Researcher: The target is a DUF3658 domain-containing protein from Bradyrhizobium: MLSILDGIMFPMHSLLTVGGKMSPELVDQTILASCKPQFLKVIRIIGDVDRVMNGTKVDFIADRIKALVKAGRLEAAGNLNRWEASEIRLTGK

The starting antibody Fv, numbered sequentially along each chain, is: VH: QVQLKQSGPGLVAPSQSLSITCTVSGFSFRLHDFSWVRQPPGKGLEWLGVIKVDGSTSYNSALKSRLTISKDNSKSQVFLKMNSLQSEDTARYYCASDNVTRLFVSYWGQGTSVTVSA VL: DVLMTQSPLSLPVSLGDQASISCRSSQSLLDSDGNNLLEWYLQKPGQSPKLLIYKGSNRASGVPNRFSGSGSGTDFTLKISRVEAEDLGVYYCFQMRYGPYTFGGGTKLEIK

This is the structural model for those sequences.
Amino acid sequence: MLSILDGIMFPMHSLLTVGGKMSPELVDQTILASCKPQFLKVIRIIGDVDRVMNGTKVDFIADRIKALVKAGRLEAAGNLNRWEASEIRLTGK
Amino acid sequence: QVQLKQSGPGLVAPSQSLSITCTVSGFSFRLHDFSWVRQPPGKGLEWLGVIKVDGSTSYNSALKSRLTISKDNSKSQVFLKMNSLQSEDTARYYCASDNVTRLFVSYWGQGTSVTVSA
Amino acid sequence: DVLMTQSPLSLPVSLGDQASISCRSSQSLLDSDGNNLLEWYLQKPGQSPKLLIYKGSNRASGVPNRFSGSGSGTDFTLKISRVEAEDLGVYYCFQMRYGPYTFGGGTKLEIK
């Protein structure tokens, strides 16, 4: 269990998986918990989510990352349609 | 369970082209680099090339003019094409994958036996 | 291209013996992060190769602790502390530091 009081969200319990399928909300929470204020490679974040959520489809995770950028929760460097070569970070607040 | 299933012809005429497909199931295809490796009968392993997660490729220097590696993320397939085959290209051809987010796991296909004869 | 030289080509042993296999590269395989980008594979007769050691010294999942990898830079060694019948086959080293990636010539571990 990891707990840090610096504005980074952590799921205090590993995300619950039901039959290996994930709701968008659970995937979003896991993405945000894996991100930092510094830019990180998108593939690292997708790999982290994939490990926690028992192989949730990579394309779904990538789509949720795009949605989080559009919602202002994340910032992107590079073209997220080519996420293999892109980076993301938590939006500064 | 992870599977790399290979398909393609077993017998090829000289100067013809080889096409082998590696179909992948049981893991997150887009998180892997894929290599092709061959082994002539009774001889060692020879690396042919790699296609990386981002689609970039690198090839064996001696063979690069005859090799093309490509993939289709939507079908979870990796392809090897090799042109101008000669008898010395007779070998068992393998696809192999490495998860770029987990470096201690490597998966190999069963191999495709390819014979080049007149 | 990085040349990978293995020795010996053939290593006859008795069961229970220690075995030692050498791999030398023509260029350093140590990257800027301090990792040796060298792997060891075992190919048993009629099977696909299986990963034994990654990054020079780390055992892959499910590999018994009688296998150990050591060395750095250009000189690497695979040791088997007590050879068992299931260890027989051909061992290959493989470098992933510089494209094109290259295998060693192989070392056949066999019963004498």
């Amino acid at each position: 269990m990891l707990s840090i009081l610096d504005g980074i969200m952590f799921p205090m319990h590993s995300l619950l998986t039901v039959g290996g399928k994930m709701s968008p909300e659970l995937v979003d929470q896991t993405i945000l918990a894996s991100c930092k204020p510094q830019f990180l490679k998108v593939i690292r974040i997708i790999g982290d989510v994939d490990r926690v959520m028992n192989g949730t489809k990579v394309d779904f995770i990538a789509d949720r990352i795009k949605a989080l950028v559009k919602a202002g929760r994340l910032e992107a460097a590079g073209n997220l349609n080519r996420w293999e070569a892109s980076e993301i970070r938590l939006t500064g607040k | 369970q992870v599977q790399l299933k290979q398909s393609g012809p077993g017998l090829v005429a000289p100067s013809q082209s080889l096409s082998i497909t590696c179909t992948v199931s049981g893991f997150s295809f887009r998180l892997h680099d894929f290599s092709w490796v061959r082994q002539p009968p009774g001889k060692g392993l020879e690396w042919l090339g790699v296609i990386k997660v981002d689609g970039s490729t690198s090839y064996n220097s001696a063979l690069k003019s005859r090799l093309t590696i490509s993939k289709d993320n939507s079908k979870s397939q990796v392809f090897l094409k090799m042109n101008s085959l000669q008898s010395e290209d007779t070998a068992r051809y393998y696809c192999a994958s490495d998860n770029v987010t987990r470096l201690f796991v490597s998966y190999w296909g069963q191999g495709t036996s390819v014979t080049v004869s007149a | 291209d990085v040349l990978m030289t293995q020795s010996p080509l053939s290593l006859p042993v008795s069961l229970g013996d220690q075995a030692s296999i050498s791999c030398r590269s023509s260029q350093s395989l140590l990257d800027s992060d301090g990792n040796n980008l060298l792997e060891w594979y075992l190919q048993k007769p009629g099977q696909s190769p299986k990963l034994l050691i990654y990054k020079g010294s780390n055992r892959a999942s499910g590999v018994p602790n009688r296998f150990s990898g050591s060395g750095s830079g250009t000189d690497f060694t695979l040791k088997i502390s007590r050879v068992e019948a299931e260890d027989l086959g051909v061992y290959y080293c493989f470098q992933m530091r510089y494209g094109p990636y290259t295998f060693g010539g192989g070392t056949k571990l066999e019963i004498k």

Modeller: Every structure and binding effect here is inferred by computation, and none is measured.

Researcher: My colleague thinks methionine in place of heavy Ser28 weakens binding. Is that true?

Modeller: Yes, predicted binding is weaker. Serine hydrogen-bonds to target Asp50, whereas the variant has no reliable pose. Methionine's side chain cannot donate that bond, which may explain the loss.

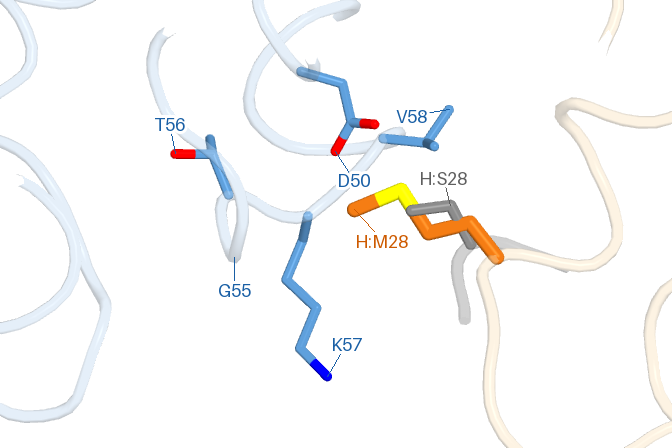
Methionine (orange) in place of heavy Ser28 (gray), with target residues including Asp50, Thr56 and Val58 in blue. These views use one predicted model apiece and draw its polar contacts as dashes; the discussion ignores those that don't recur across predictions.

Researcher: Say we put tryptophan in place of heavy Arg30. Gain, loss, or no real change?

Modeller: A predicted loss. Arginine forms salt bridges with target Asp59 and Glu84 and rests against target Trp83. The variant cannot be placed with confidence, but a rigid, neutral ring would give up both charge pairs.

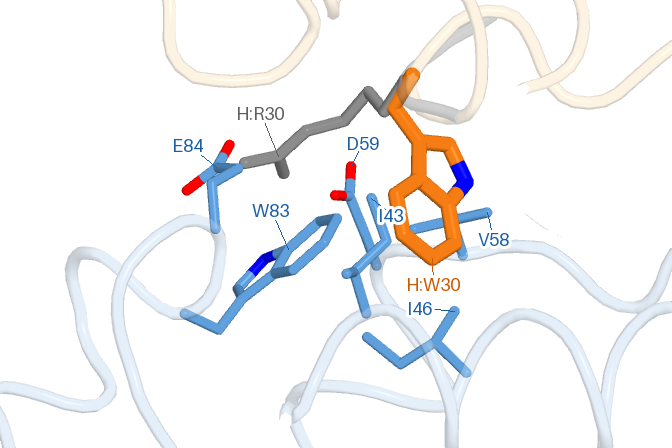
Tryptophan in place of heavy Arg30, overlaid on the parent's pose, with target Asp59, Trp83 and Glu84.

Researcher: Does phenylalanine in place of heavy Val53 improve binding?

Modeller: Yes, in the prediction, and this becomes the parent for later rounds. Both residues touch target Ile43 and Glu84 from CDR-H2, so the larger ring probably covers the same patch more fully.

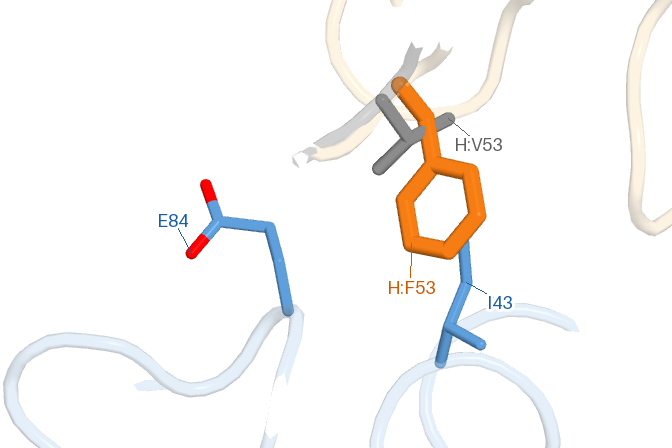
Phenylalanine in place of heavy Val53, with target Ile43 and Glu84.

Researcher: Is the variant with glutamate in place of heavy Asp54 going to bind worse?

Modeller: Yes, it is expected to. Either acid lies against target Glu84, so the contacts don't explain the difference.

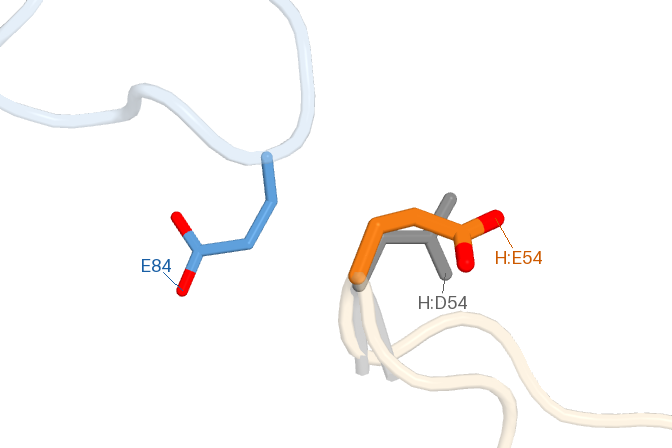
Glutamate in place of heavy Asp54, with target Glu84.

Researcher: My colleague expects poorer binding with asparagine in place of heavy Leu31. Do you agree?

Modeller: Yes, far poorer as modelled. This CDR-H1 leucine nestles against target Ile43, Ile46, Asp50 and Val58, and no dependable pose emerges with asparagine. A polar amide probably suits that largely hydrophobic patch badly.

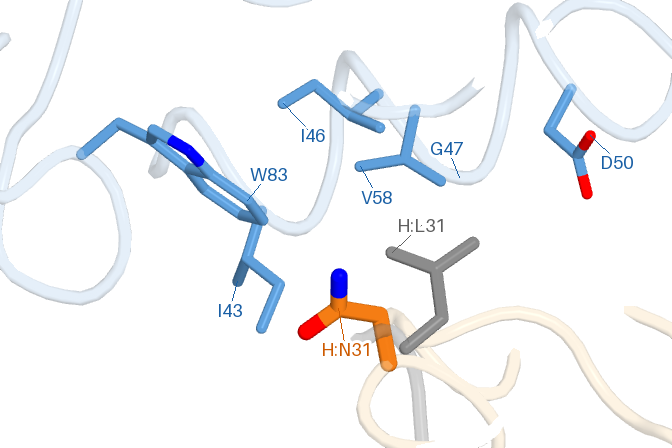
Asparagine in place of heavy Leu31, with target Ile43, Ile46, Asp50 and Val58.

Researcher: Suppose we combine glutamine in place of heavy Arg30 with valine in place of heavy Phe53. Gain, loss, or little change?

Modeller: A computed loss. Glutamine trades arginine's salt bridges and contact with target Trp83 for packing against target Val58 and a hydrogen bond to target Asp59. Valine still meets target Ile43 and Glu84, but the antibody shifts and heavy Thr101 loses its backbone hydrogen bond to target Arg51. Undoing the earlier gain plausibly contributes, though this round doesn't separate the replacements.

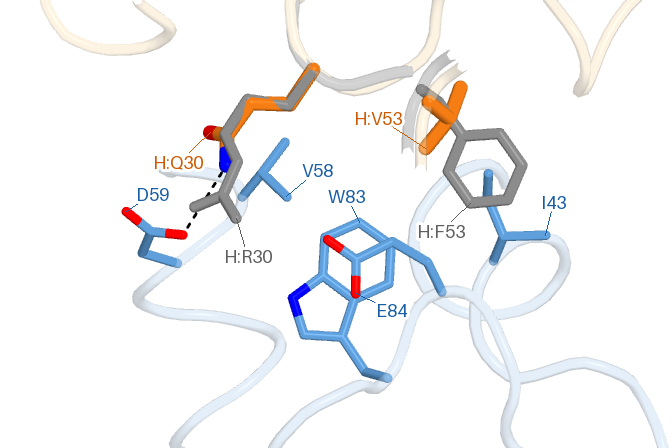
Glutamine and valine in place of heavy Arg30 and Phe53, with the parent overlaid on the new pose beside target Ile43, Val58, Asp59 and Glu84.

Researcher: Does binding improve with isoleucine in place of heavy Leu31 and asparagine in place of heavy Thr101?

Modeller: No, it is predicted to worsen. Isoleucine keeps leucine's partners except target Ile46. In CDR-H3, threonine touches target Ile43 and Gly47 and has its backbone bond to target Arg51, while asparagine finds no lasting partner. The pose also moves, and heavy Arg102 loses its salt bridge to target Asp50 and its contact with target Arg51. Either replacement could be responsible.

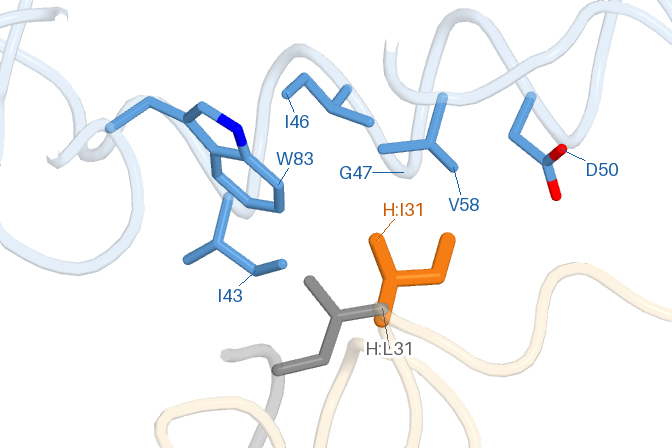
Isoleucine in place of heavy Leu31, with target Ile43, Ile46, Asp50 and Val58.

Researcher: Will binding be worse with alanine in place of heavy Ser28 and glycine in place of heavy Arg102?

Modeller: Yes, far worse by prediction, with no trustworthy pose. Both original side chains engage target Asp50, serine through a hydrogen bond and arginine through a salt bridge. Removing them together probably leaves that acid poorly partnered, though their separate shares are unknown.

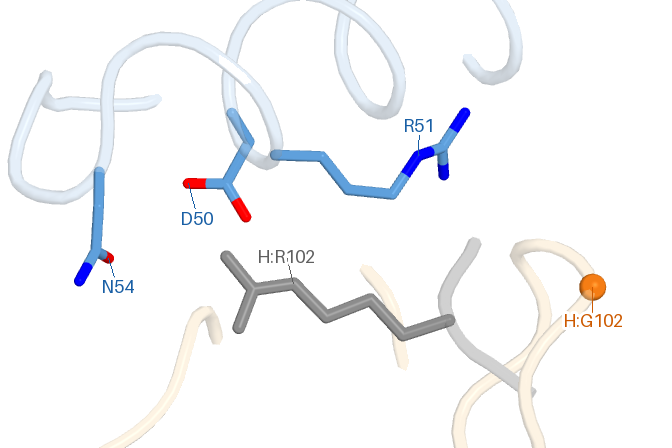
Glycine in place of heavy Arg102, overlaid on the parent's pose, with target Asp50, Arg51 and Asn54.

Researcher: My colleague thinks asparagine in place of heavy Ser28, with glutamine in place of heavy Arg30, weakens binding. What is your view?

Modeller: No, predicted binding is stronger, and both join the parent. Asparagine keeps the hydrogen bond to target Asp50, adds one to the backbone of target Thr56 and touches target Val58. Glutamine gives up arginine's contacts and also leans on that valine, while heavy Phe53 now reaches target Trp83. The new contacts seem to outweigh the lost salt bridges, but the credit belongs to the pair.

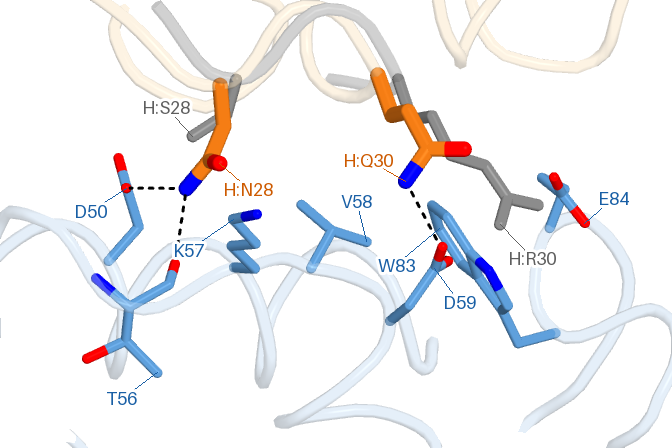
Asparagine and glutamine in place of heavy Ser28 and Arg30, with target Asp50, Thr56, Val58 and Asp59.

Researcher: Say we put tryptophan in place of heavy Phe53 and alanine in place of heavy Asp54. Gain, loss, or neither?

Modeller: A large predicted loss. Phenylalanine sits against target Ile43, Trp83 and Glu84, while aspartate touches that glutamate and has a backbone hydrogen bond with target Arg82. The variant's placement is uncertain. Tryptophan may be too bulky, alanine too small, or both.

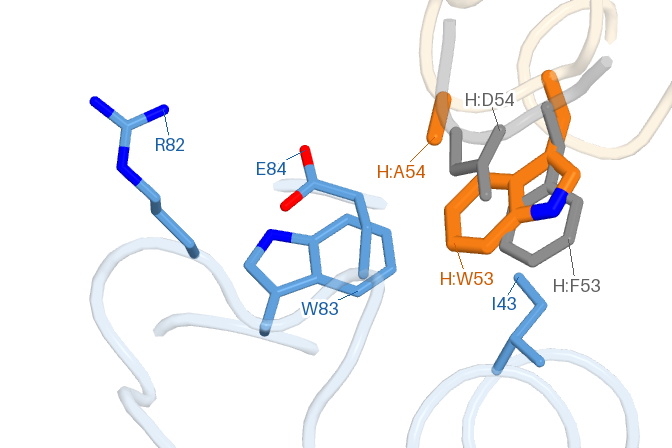
Tryptophan and alanine in place of heavy Phe53 and Asp54, with target Ile43, Arg82, Trp83 and Glu84.

Researcher: Does aspartate in place of heavy Asn28 help?

Modeller: No, computed binding is much worse, and no convincing pose remains. Asparagine bonds to target Asp50 and the backbone of target Thr56. Aspartate has a similar shape but lacks the amide donor, and its charge would probably repel the target's acid.

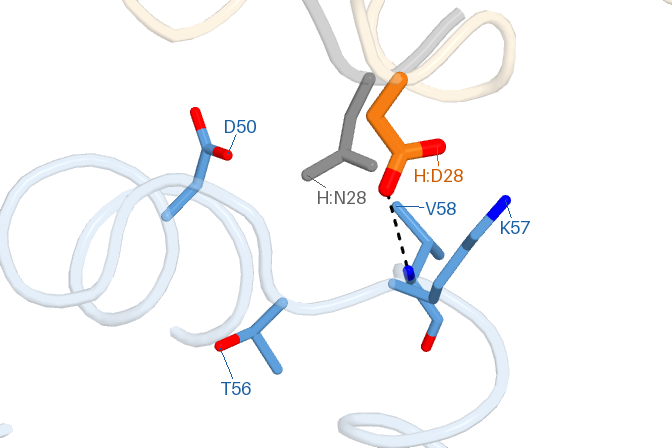
Aspartate in place of heavy Asn28, with target Asp50, Thr56 and Val58.

Researcher: Is phenylalanine in place of heavy Leu31 going to weaken binding?

Modeller: Yes, greatly, according to the prediction. Leucine fits against target Ile46, Asp50 and Val58, whereas the variant has no clear pose. Hydrophobicity alone seems insufficient here, and the ring may be too large.

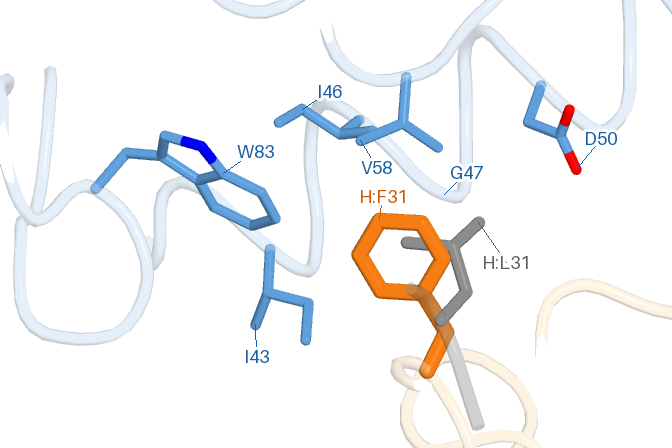
Phenylalanine in place of heavy Leu31, with target Ile46, Asp50 and Val58.

Researcher: Is it true, as my colleague suspects, that binding suffers with lysine in place of heavy Asp98?

Modeller: No, it is predicted to strengthen, and lysine enters the parent. Neither residue makes a persistent target contact from this CDR-H3 position. Meanwhile, heavy Asp54 loses its backbone bond with target Arg82, and heavy Thr101 leaves target Gly47, so the contacts don't explain the gain. The charge reversal might affect loop shape or longer-range electrostatics.

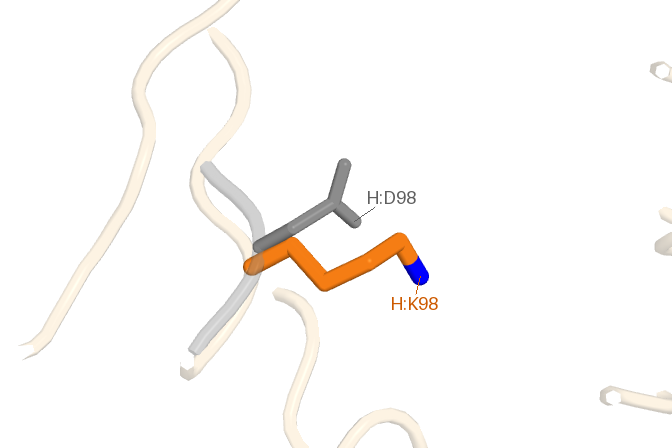
Lysine in place of heavy Asp98, with no target residue near enough to draw.

Researcher: Suppose we put glycine in place of heavy Asp54. Gain, loss, or no real change?

Modeller: A large computed loss. Aspartate rests against target Glu84, which glycine only grazes. Since glutamate also fares worse, this position may need aspartate's particular length, and glycine might also loosen the loop.

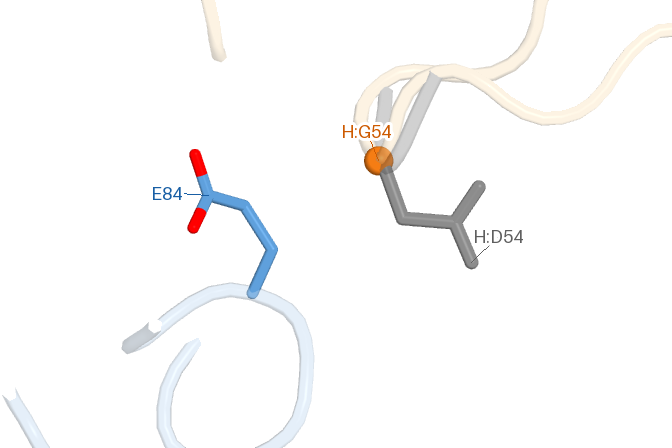
Glycine in place of heavy Asp54, with target Glu84.

Researcher: Does histidine in place of light Tyr98 improve binding?

Modeller: No, it is predicted to be roughly neutral, so the parent keeps tyrosine. Neither residue consistently reaches the target from CDR-L3. Heavy Asp54 regains its backbone bond with target Arg82, without evident benefit.

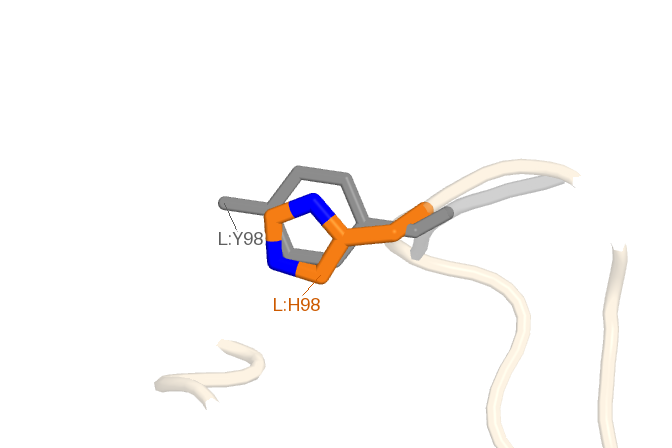
Histidine in place of light Tyr98, with no target residue near enough to draw.

Researcher: Which design is best overall?

Modeller: The one carrying heavy Asn28, Gln30, Phe53 and Lys98. It is predicted to bind far better than the starting antibody, with moderate confidence in its interface. Its sequence is: VH: QVQLKQSGPGLVAPSQSLSITCTVSGFNFQLHDFSWVRQPPGKGLEWLGVIKFDGSTSYNSALKSRLTISKDNSKSQVFLKMNSLQSEDTARYYCASKNVTRLFVSYWGQGTSVTVSA VL: DVLMTQSPLSLPVSLGDQASISCRSSQSLLDSDGNNLLEWYLQKPGQSPKLLIYKGSNRASGVPNRFSGSGSGTDFTLKISRVEAEDLGVYYCFQMRYGPYTFGGGTKLEIK

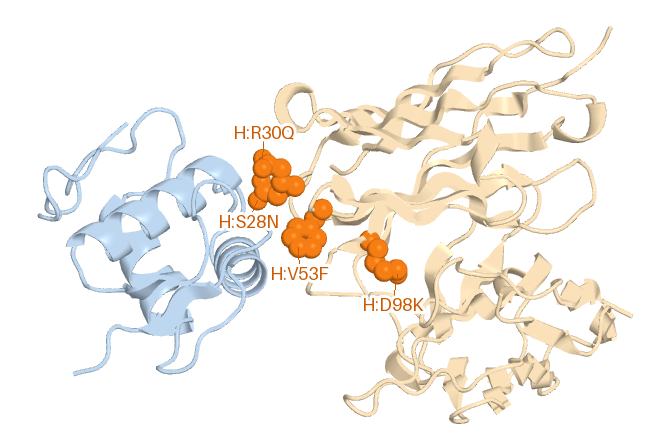
The whole final complex, with the target pale blue, the antibody pale orange and the replaced side chains as orange spheres.

Researcher: What does this target want from a binder?

Modeller: The predictions favor heavy-chain loops that combine polar partners for target Asp50 with well-fitted hydrophobic packing. Heavy Asn28 offers that acid a neutral hydrogen-bond donor, and heavy Arg102 a positive charge. Heavy Leu31 supplies an aliphatic side chain against target Ile46 and Val58, and heavy Phe53 an aromatic ring against target Ile43, Trp83 and Glu84. Heavy Val100 and Thr101 add compact packing around target Ile43.

They also favor keeping heavy Asp54, pairing heavy Gln30 with heavy Asn28, and including heavy Lys98, although it has no steady contact. They argue against methionine or an acid at heavy 28, an amide or aromatic ring at heavy 31, lengthening or removing the side chain at heavy 54, and stripping target Asp50 of its partners.